Engineer: The target is PTS glucose/sucrose transporter subunit IIB from Proteus mirabilis.

Target sequence: MANKIEHLDTLASEIEKQAGGFSNIATLTHCMTRIRLILKDSSLFNTEALKQVDGVKGVVFNGEQHQVIVGMGTAAKVYSIMNKRMQKHR

Starting minibinder: NRLKLTDAQEFKAMDGAYPVLQRRLKRKGLSDEVDAREKFYLGKDGRMYLSVDIYDDTTPKKPFLFKVIFEIDENYNLKVVGARD

Predicted starting complex, target first:
Amino acid sequence: MANKIEHLDTLASEIEKQAGGFSNIATLTHCMTRIRLILKDSSLFNTEALKQVDGVKGVVFNGEQHQVIVGMGTAAKVYSIMNKRMQKHR
Amino acid sequence: NRLKLTDAQEFKAMDGAYPVLQRRLKRKGLSDEVDAREKFYLGKDGRMYLSVDIYDDTTPKKPFLFKVIFEIDENYNLKVVGARD
Repeated sequence: MANKIEHLDTLASEIEKQAGGFSNIATLTHCMTRIRLILKDSSLFNTEALKQVDGVKGVVFNGEQHQVIVGMGTAAKVYSIMNKRMQKHR
Repeated sequence: NRLKLTDAQEFKAMDGAYPVLQRRLKRKGLSDEVDAREKFYLGKDGRMYLSVDIYDDTTPKKPFLFKVIFEIDENYNLKVVGARD
């Protein structure tokens, strides 16, 4: 899977967009397969849009945390992109 | 500090790291429900490292579970050089 940086950038951008933008993300973490988000306003999270994104394997909400399942190895890379963008944005 | 890698370089290192981290989780009987915190840094010896701290994401306090430290070679392949529980 040598050259997937553009796909990872697209995944990162779609997650940010459908989470209501970086300003709406209170906490960003990841596990082995998922991006995990706590939002300032959860009503801005667009579950159905994210389910249609290539590379998104699932979307789960457990009452306070949104989880975007992107798969093993992908989650860390997407997190790295998103976290760097959030740090630069601040 | 001062270690700036391209995304391609970081991702190659992560590809080497994550199978090791996954095997360690399995060996310890732990689930994938952990927070992973990666840090790329240049050591005082001039060598490149990746440390990954793992925290339990199934409890409110997210206690530390373990850390693995990898040395990164010139081709961005990894070698475990330290681990802590």

Analyst: Every structure and binding outcome here is a prediction, with no measurement behind it.

Engineer: Explain how L21G changes binding to the target.

Analyst: It leaves predicted binding about as is. L21, in the binder's first helix, only grazes target M32, and glycine makes no lasting contact, so there seems little to lose. The starting design remains the parent.

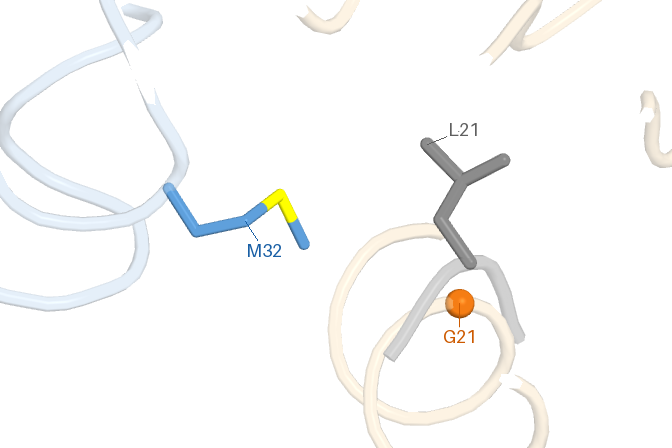
L21G near target M32, with the old side chain gray, the new one orange and target residues blue. Only one of the repeated predictions is pictured each time, with dashes for its possible hydrogen bonds; the text goes by what most predictions agree on, which may be fewer bonds.

Engineer: So if I introduce E38Q, does binding go down?

Analyst: Yes, it is predicted to drop. E38, in the binder's first strand, hydrogen bonds to target H30, and the glutamine design cannot be placed reliably on the target. Glutamine is similar in size but neutral, which suggests the histidine prefers a charged acceptor. The parent stays.

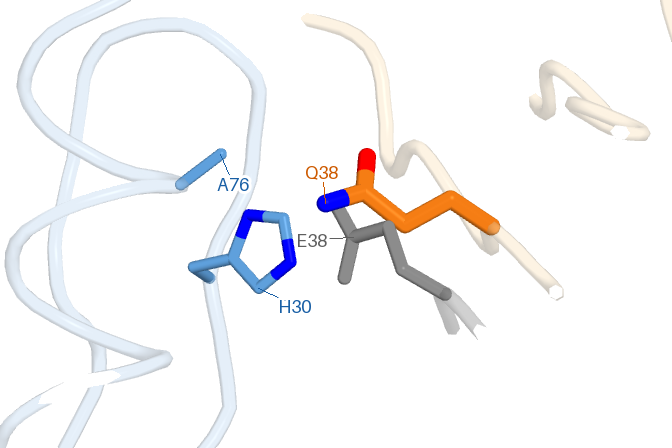
E38Q with target H30 and A76.

Engineer: Does E10P reduce the binder's affinity for the target?

Analyst: Yes, it reduces the computed affinity, and no dependable complex emerges. E10, in the first helix, hydrogen bonds to target S80 and forms a salt bridge with target K84. Proline offers neither interaction and may also distort the helix. The edit is dropped.

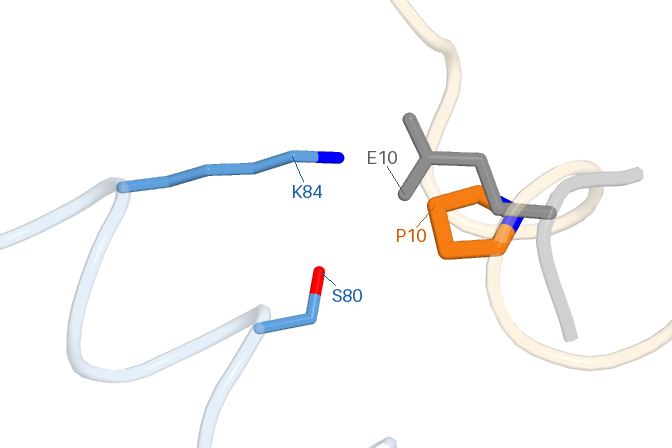
E10P laid onto the parent's pose, with target S80 and K84.

Engineer: How would you describe the impact of D35E on binding?

Analyst: Strongly positive, by the prediction. Both acids rest against target T29 from the first strand, so the contacts do not explain the gain. Glutamate's extra methylene may simply fit the threonine better. This design becomes the parent.

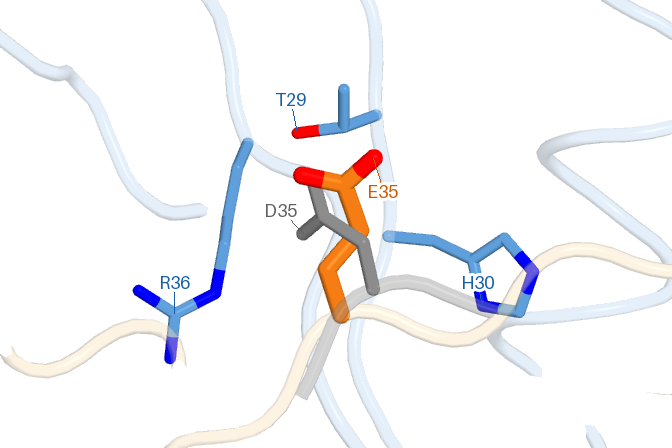
D35E with target T29, H30 and R36.

Engineer: Explain how E10M, Y18A and E33L together change binding.

Analyst: They severely erode predicted binding, leaving the docking uncertain. In the parent, E10 engages target S80 and K84, helical Y18 lies against target M32 and A76, and loop residue E33 pairs with target R36. The edits remove both charges and an aromatic ring at once, so no single loss can be blamed. None is kept.

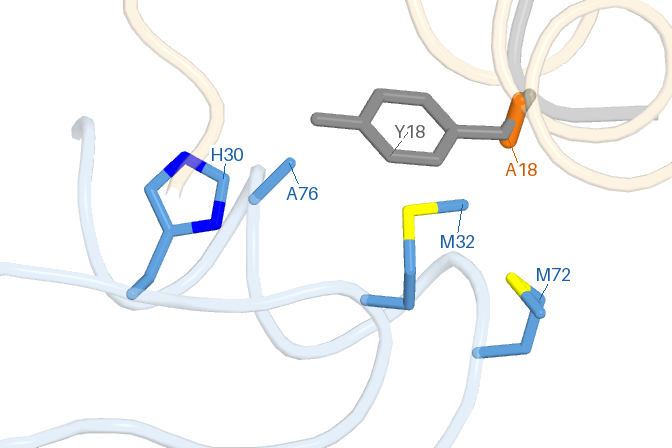
Y18A laid onto the parent's pose, with target H30, M32, M72 and A76.

Engineer: If I introduce F11K, does binding go down?

Analyst: Yes, it is expected to fall sharply, with no trustworthy bound structure. F11 reaches from the first helix into a patch formed by target I5, L8, K77 and I81. Lysine probably suffers from bringing a positive charge into that largely nonpolar site, beside another lysine. F11 stays.

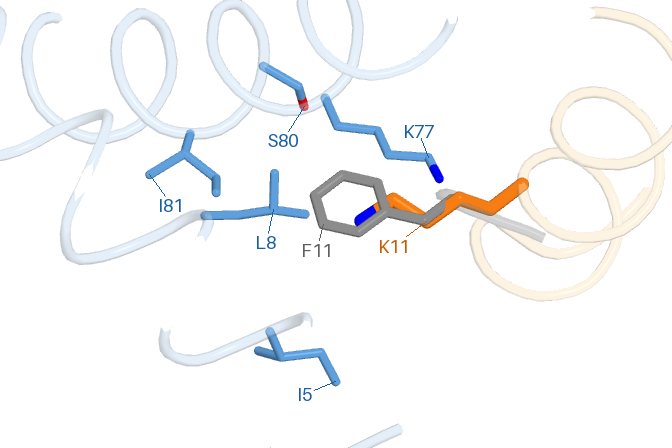
F11K with target I5, L8, K77, S80 and I81.

Engineer: Do F11Q, V34I and A36Q reduce the binder's affinity?

Analyst: Yes, they greatly reduce the modelled affinity, and the binder's placement becomes unclear. Besides F11's nonpolar contacts, the parent has V34 against target M32 and A36 bonded through its backbone to target H30, both from the first strand. Losing the ring could hurt, as F11K suggests, but so could crowding the strand. All are discarded.

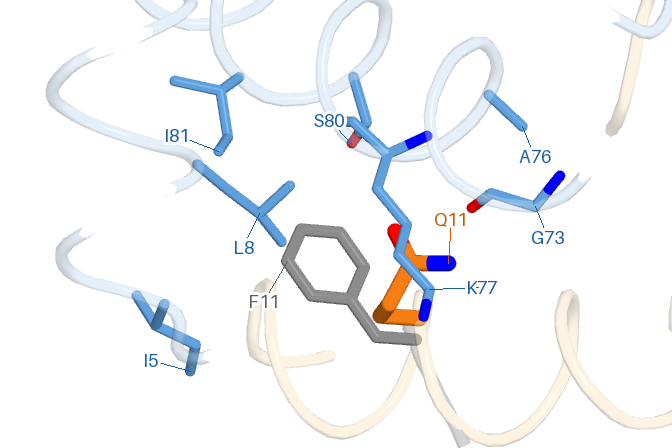
F11Q laid onto the parent's pose, with target I5, L8, G73, A76, K77, S80 and I81.

Engineer: How would you describe the impact of E38R?

Analyst: Very negative, most likely, with no reliable binding mode predicted. Arginine replaces the acceptor facing target H30 with a long, positive donor. Together with E38Q, this points to a need for the carboxylate. E38 stays.

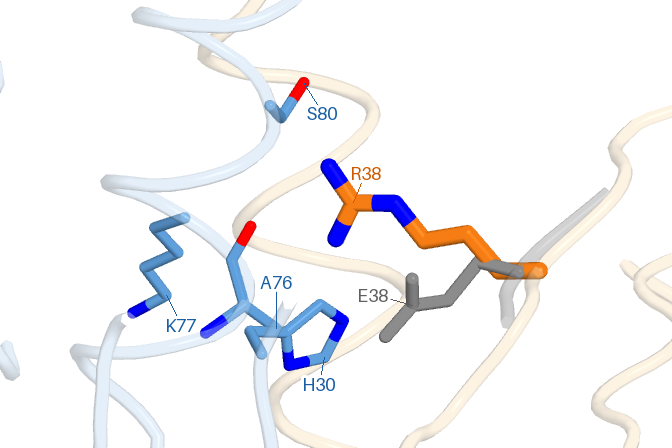
E38R laid onto the parent's pose, with target H30, A76, K77 and S80.

Engineer: Briefly, how does L21F change binding?

Analyst: It erodes predicted binding badly, and the complex is no longer well defined. Leucine only brushes target M32. Since glycine was tolerated earlier, the likely trouble is too little room for a rigid ring. The parent is unchanged.

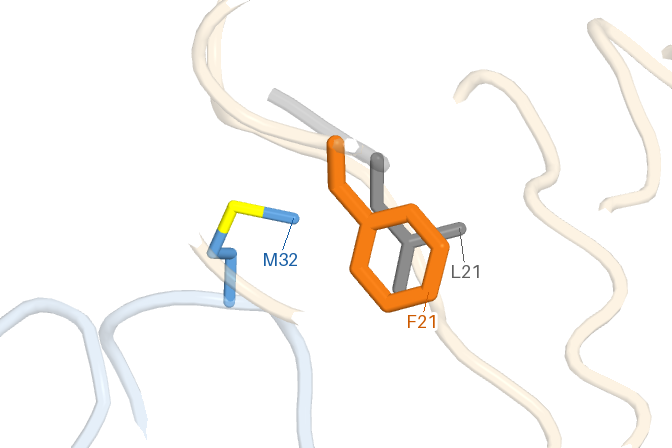
L21F with target M32.

Engineer: So with A36V, does binding go down?

Analyst: No, it is predicted to go up. Valine keeps the backbone hydrogen bonds to target H30 and adds side-chain contact with target H30 and C31. Nearby, binder L21 settles against target M32, and binder D32 meets target C31 and hydrogen bonds to the M32 backbone, although binder V34 loses touch with M32. A branched residue that favors strands plausibly fills out this edge. This is the new parent.

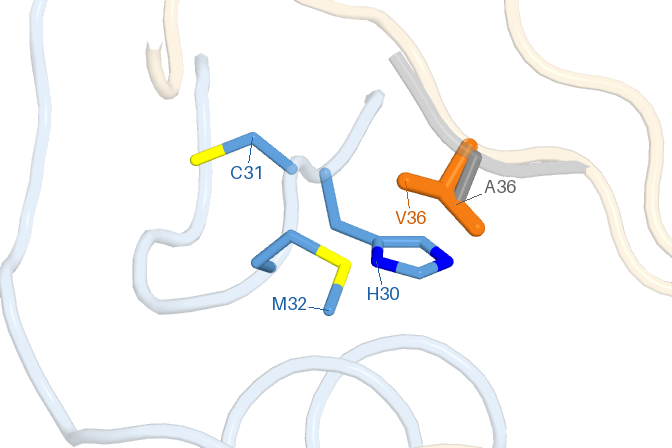
A36V with target H30, C31 and M32.

Engineer: Do A8G, F11Y and D15N reduce affinity?

Analyst: Yes, predicted affinity falls steeply, and the pose is uncertain. All lie in the first helix, where A8 skims target I5, F11 fills its nonpolar patch and D15 forms salt bridges with target K4 and K77. Glycine could loosen the helix, tyrosine adds a polar hydroxyl and asparagine removes the charge. Their effects cannot be separated, and none is kept.

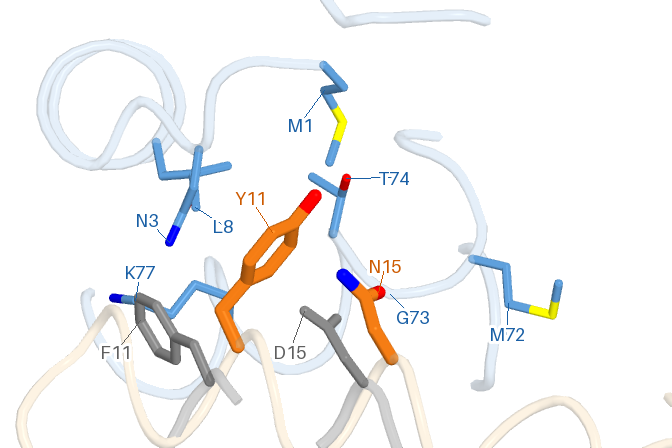
F11Y and D15N with target M1, N3, L8, M72, G73, T74 and K77.

Engineer: How would you describe the impact of E35V, K67Q and F70Y?

Analyst: Positive, according to the prediction. Valine lies against target T29 as glutamate did, so that contact evidently needs no acid. Positions 67 and 70, in the binder's third strand, make no lasting target contact before or after. The contacts do not reveal which edit helps, and all three pass into the new parent.

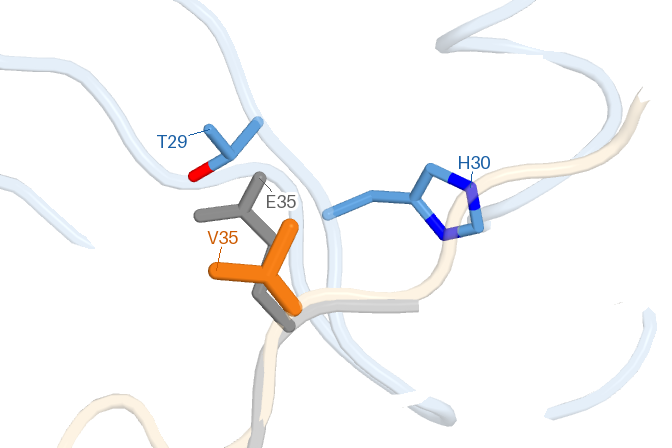
E35V with target T29 and H30.

Engineer: Explain what L25R, E33D and D57E do to binding.

Analyst: They erode it in the prediction. Helical position 25 still touches target M32. In the loops, both acids keep their salt bridges to target R36, and D33 adds a backbone hydrogen bond to it, but E57 loses aspartate's bond to target Q65.

Binder D32 trades its bond to the target M32 backbone for one made through its own backbone, and leaves target C31. Binder V36 gains contact with M32 as L21 loses it, and binder D7 nears the like-charged target D9. Keeping the salt bridges seems insufficient when the surrounding fit shifts. The parent stays.

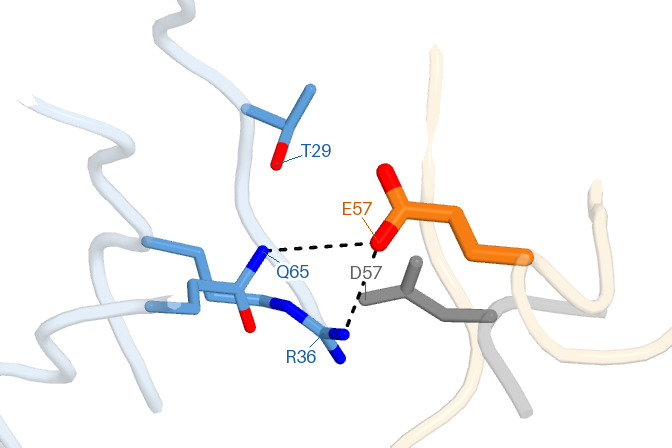
D57E with target T29, R36 and Q65.

Engineer: If I introduce D32E, E33A and R37W, does binding go down?

Analyst: Yes, a large drop is predicted. In the parent, loop residue D32 touches target C31 and M32 and hydrogen bonds to target M32, T33 and R36, while glutamate retains only contact with M32. A33 cannot form the salt bridge to target R36. On the strand, W37 leans on target T29, giving up arginine's hydrogen bond to target Y79.

Binder V34 also leaves target C31, and binder D57 loses target Q65. The thinner polar network probably explains the drop, though no edit is isolated. None is carried forward.

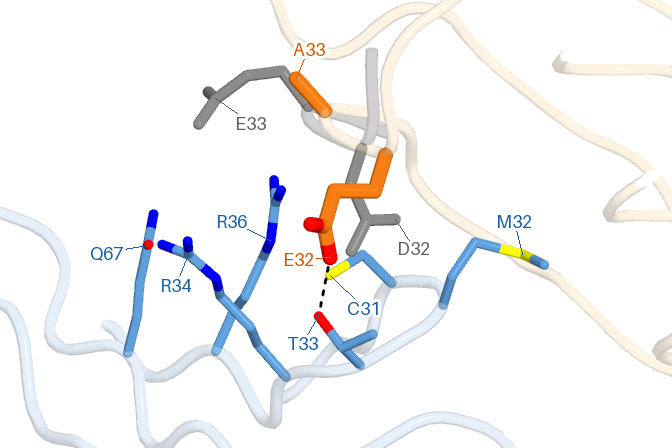
D32E and E33A with target C31, M32, T33, R34, R36 and Q67.

Engineer: Does V35A reduce the binder's affinity?

Analyst: Yes, it reduces the expected affinity. Alanine loses target T29 and only grazes target H30 and C31. Binder L21 and D32 shift as they did in the L25R design, and new bonds from binder E33 to target R34 and R36 do not compensate. Position 35 seems to need enough side chain to cover T29, so valine stays.

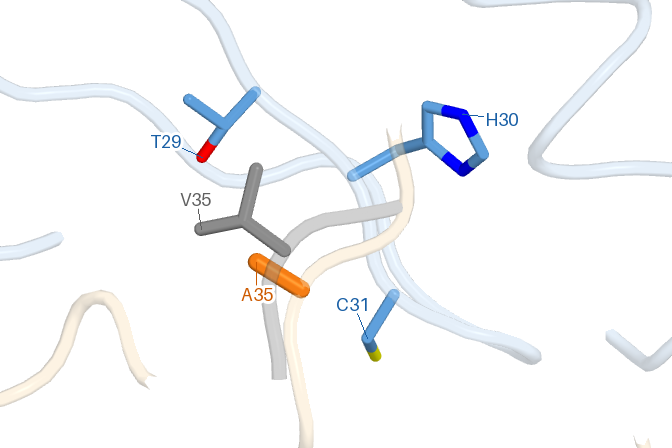
V35A with target T29, H30 and C31.

Engineer: How would you describe the impact of F11P, Y18W and E38M?

Analyst: Strongly negative, most likely, and no convincing complex is predicted. Proline removes the ring from the target I5, L8, K77 and I81 patch and may bend the helix. Tryptophan enlarges the residue lying against target M32, M72 and A76, and methionine gives up the hydrogen bond to target H30. Any could contribute, and the parent stays.

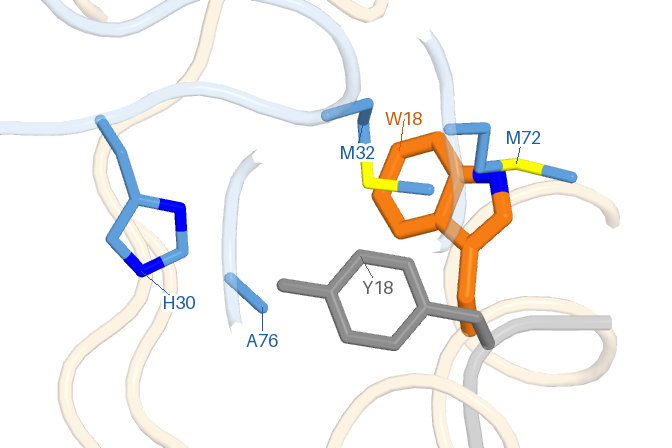
Y18W laid onto the parent's pose, with target H30, M32, M72 and A76.

Engineer: Which design is best overall?

Analyst: The one carrying D35V, A36V, K67Q and F70Y, which is predicted to bind far better than the start, with a confidently modelled interface.

Final sequence: NRLKLTDAQEFKAMDGAYPVLQRRLKRKGLSDEVVVREKFYLGKDGRMYLSVDIYDDTTPKKPFLFQVIYEIDENYNLKVVGARD

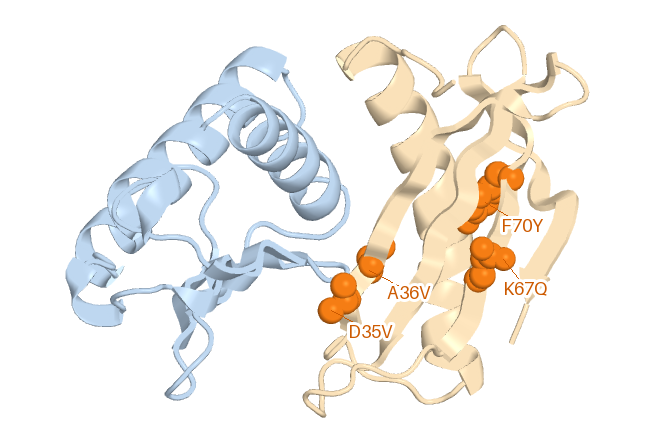
The final complex, with the target pale blue, the binder pale orange and side chains that differ from the start as orange spheres.

Engineer: What does this target want from a binder?

Analyst: The predictions favor a helix that puts F11 into the patch around target I5, L8 and I81, with acids at binder positions 7, 10 and 15 facing target K84 and K77. Binder Y18, L21 and L25 gather around target M32.

Alongside, they favor a strand paired with target H30, with valine at 36, an acid at 38 and more bulk than alanine at 35 to cover target T29. Binder D32, E33, R37 and D57 supply polar contacts with target T33, R36, Y79 and Q65, though these were only changed in groups.

They disfavor proline at binder position 10, a positive charge at 11, a bulky ring at 21, and a neutral or positive replacement for E38.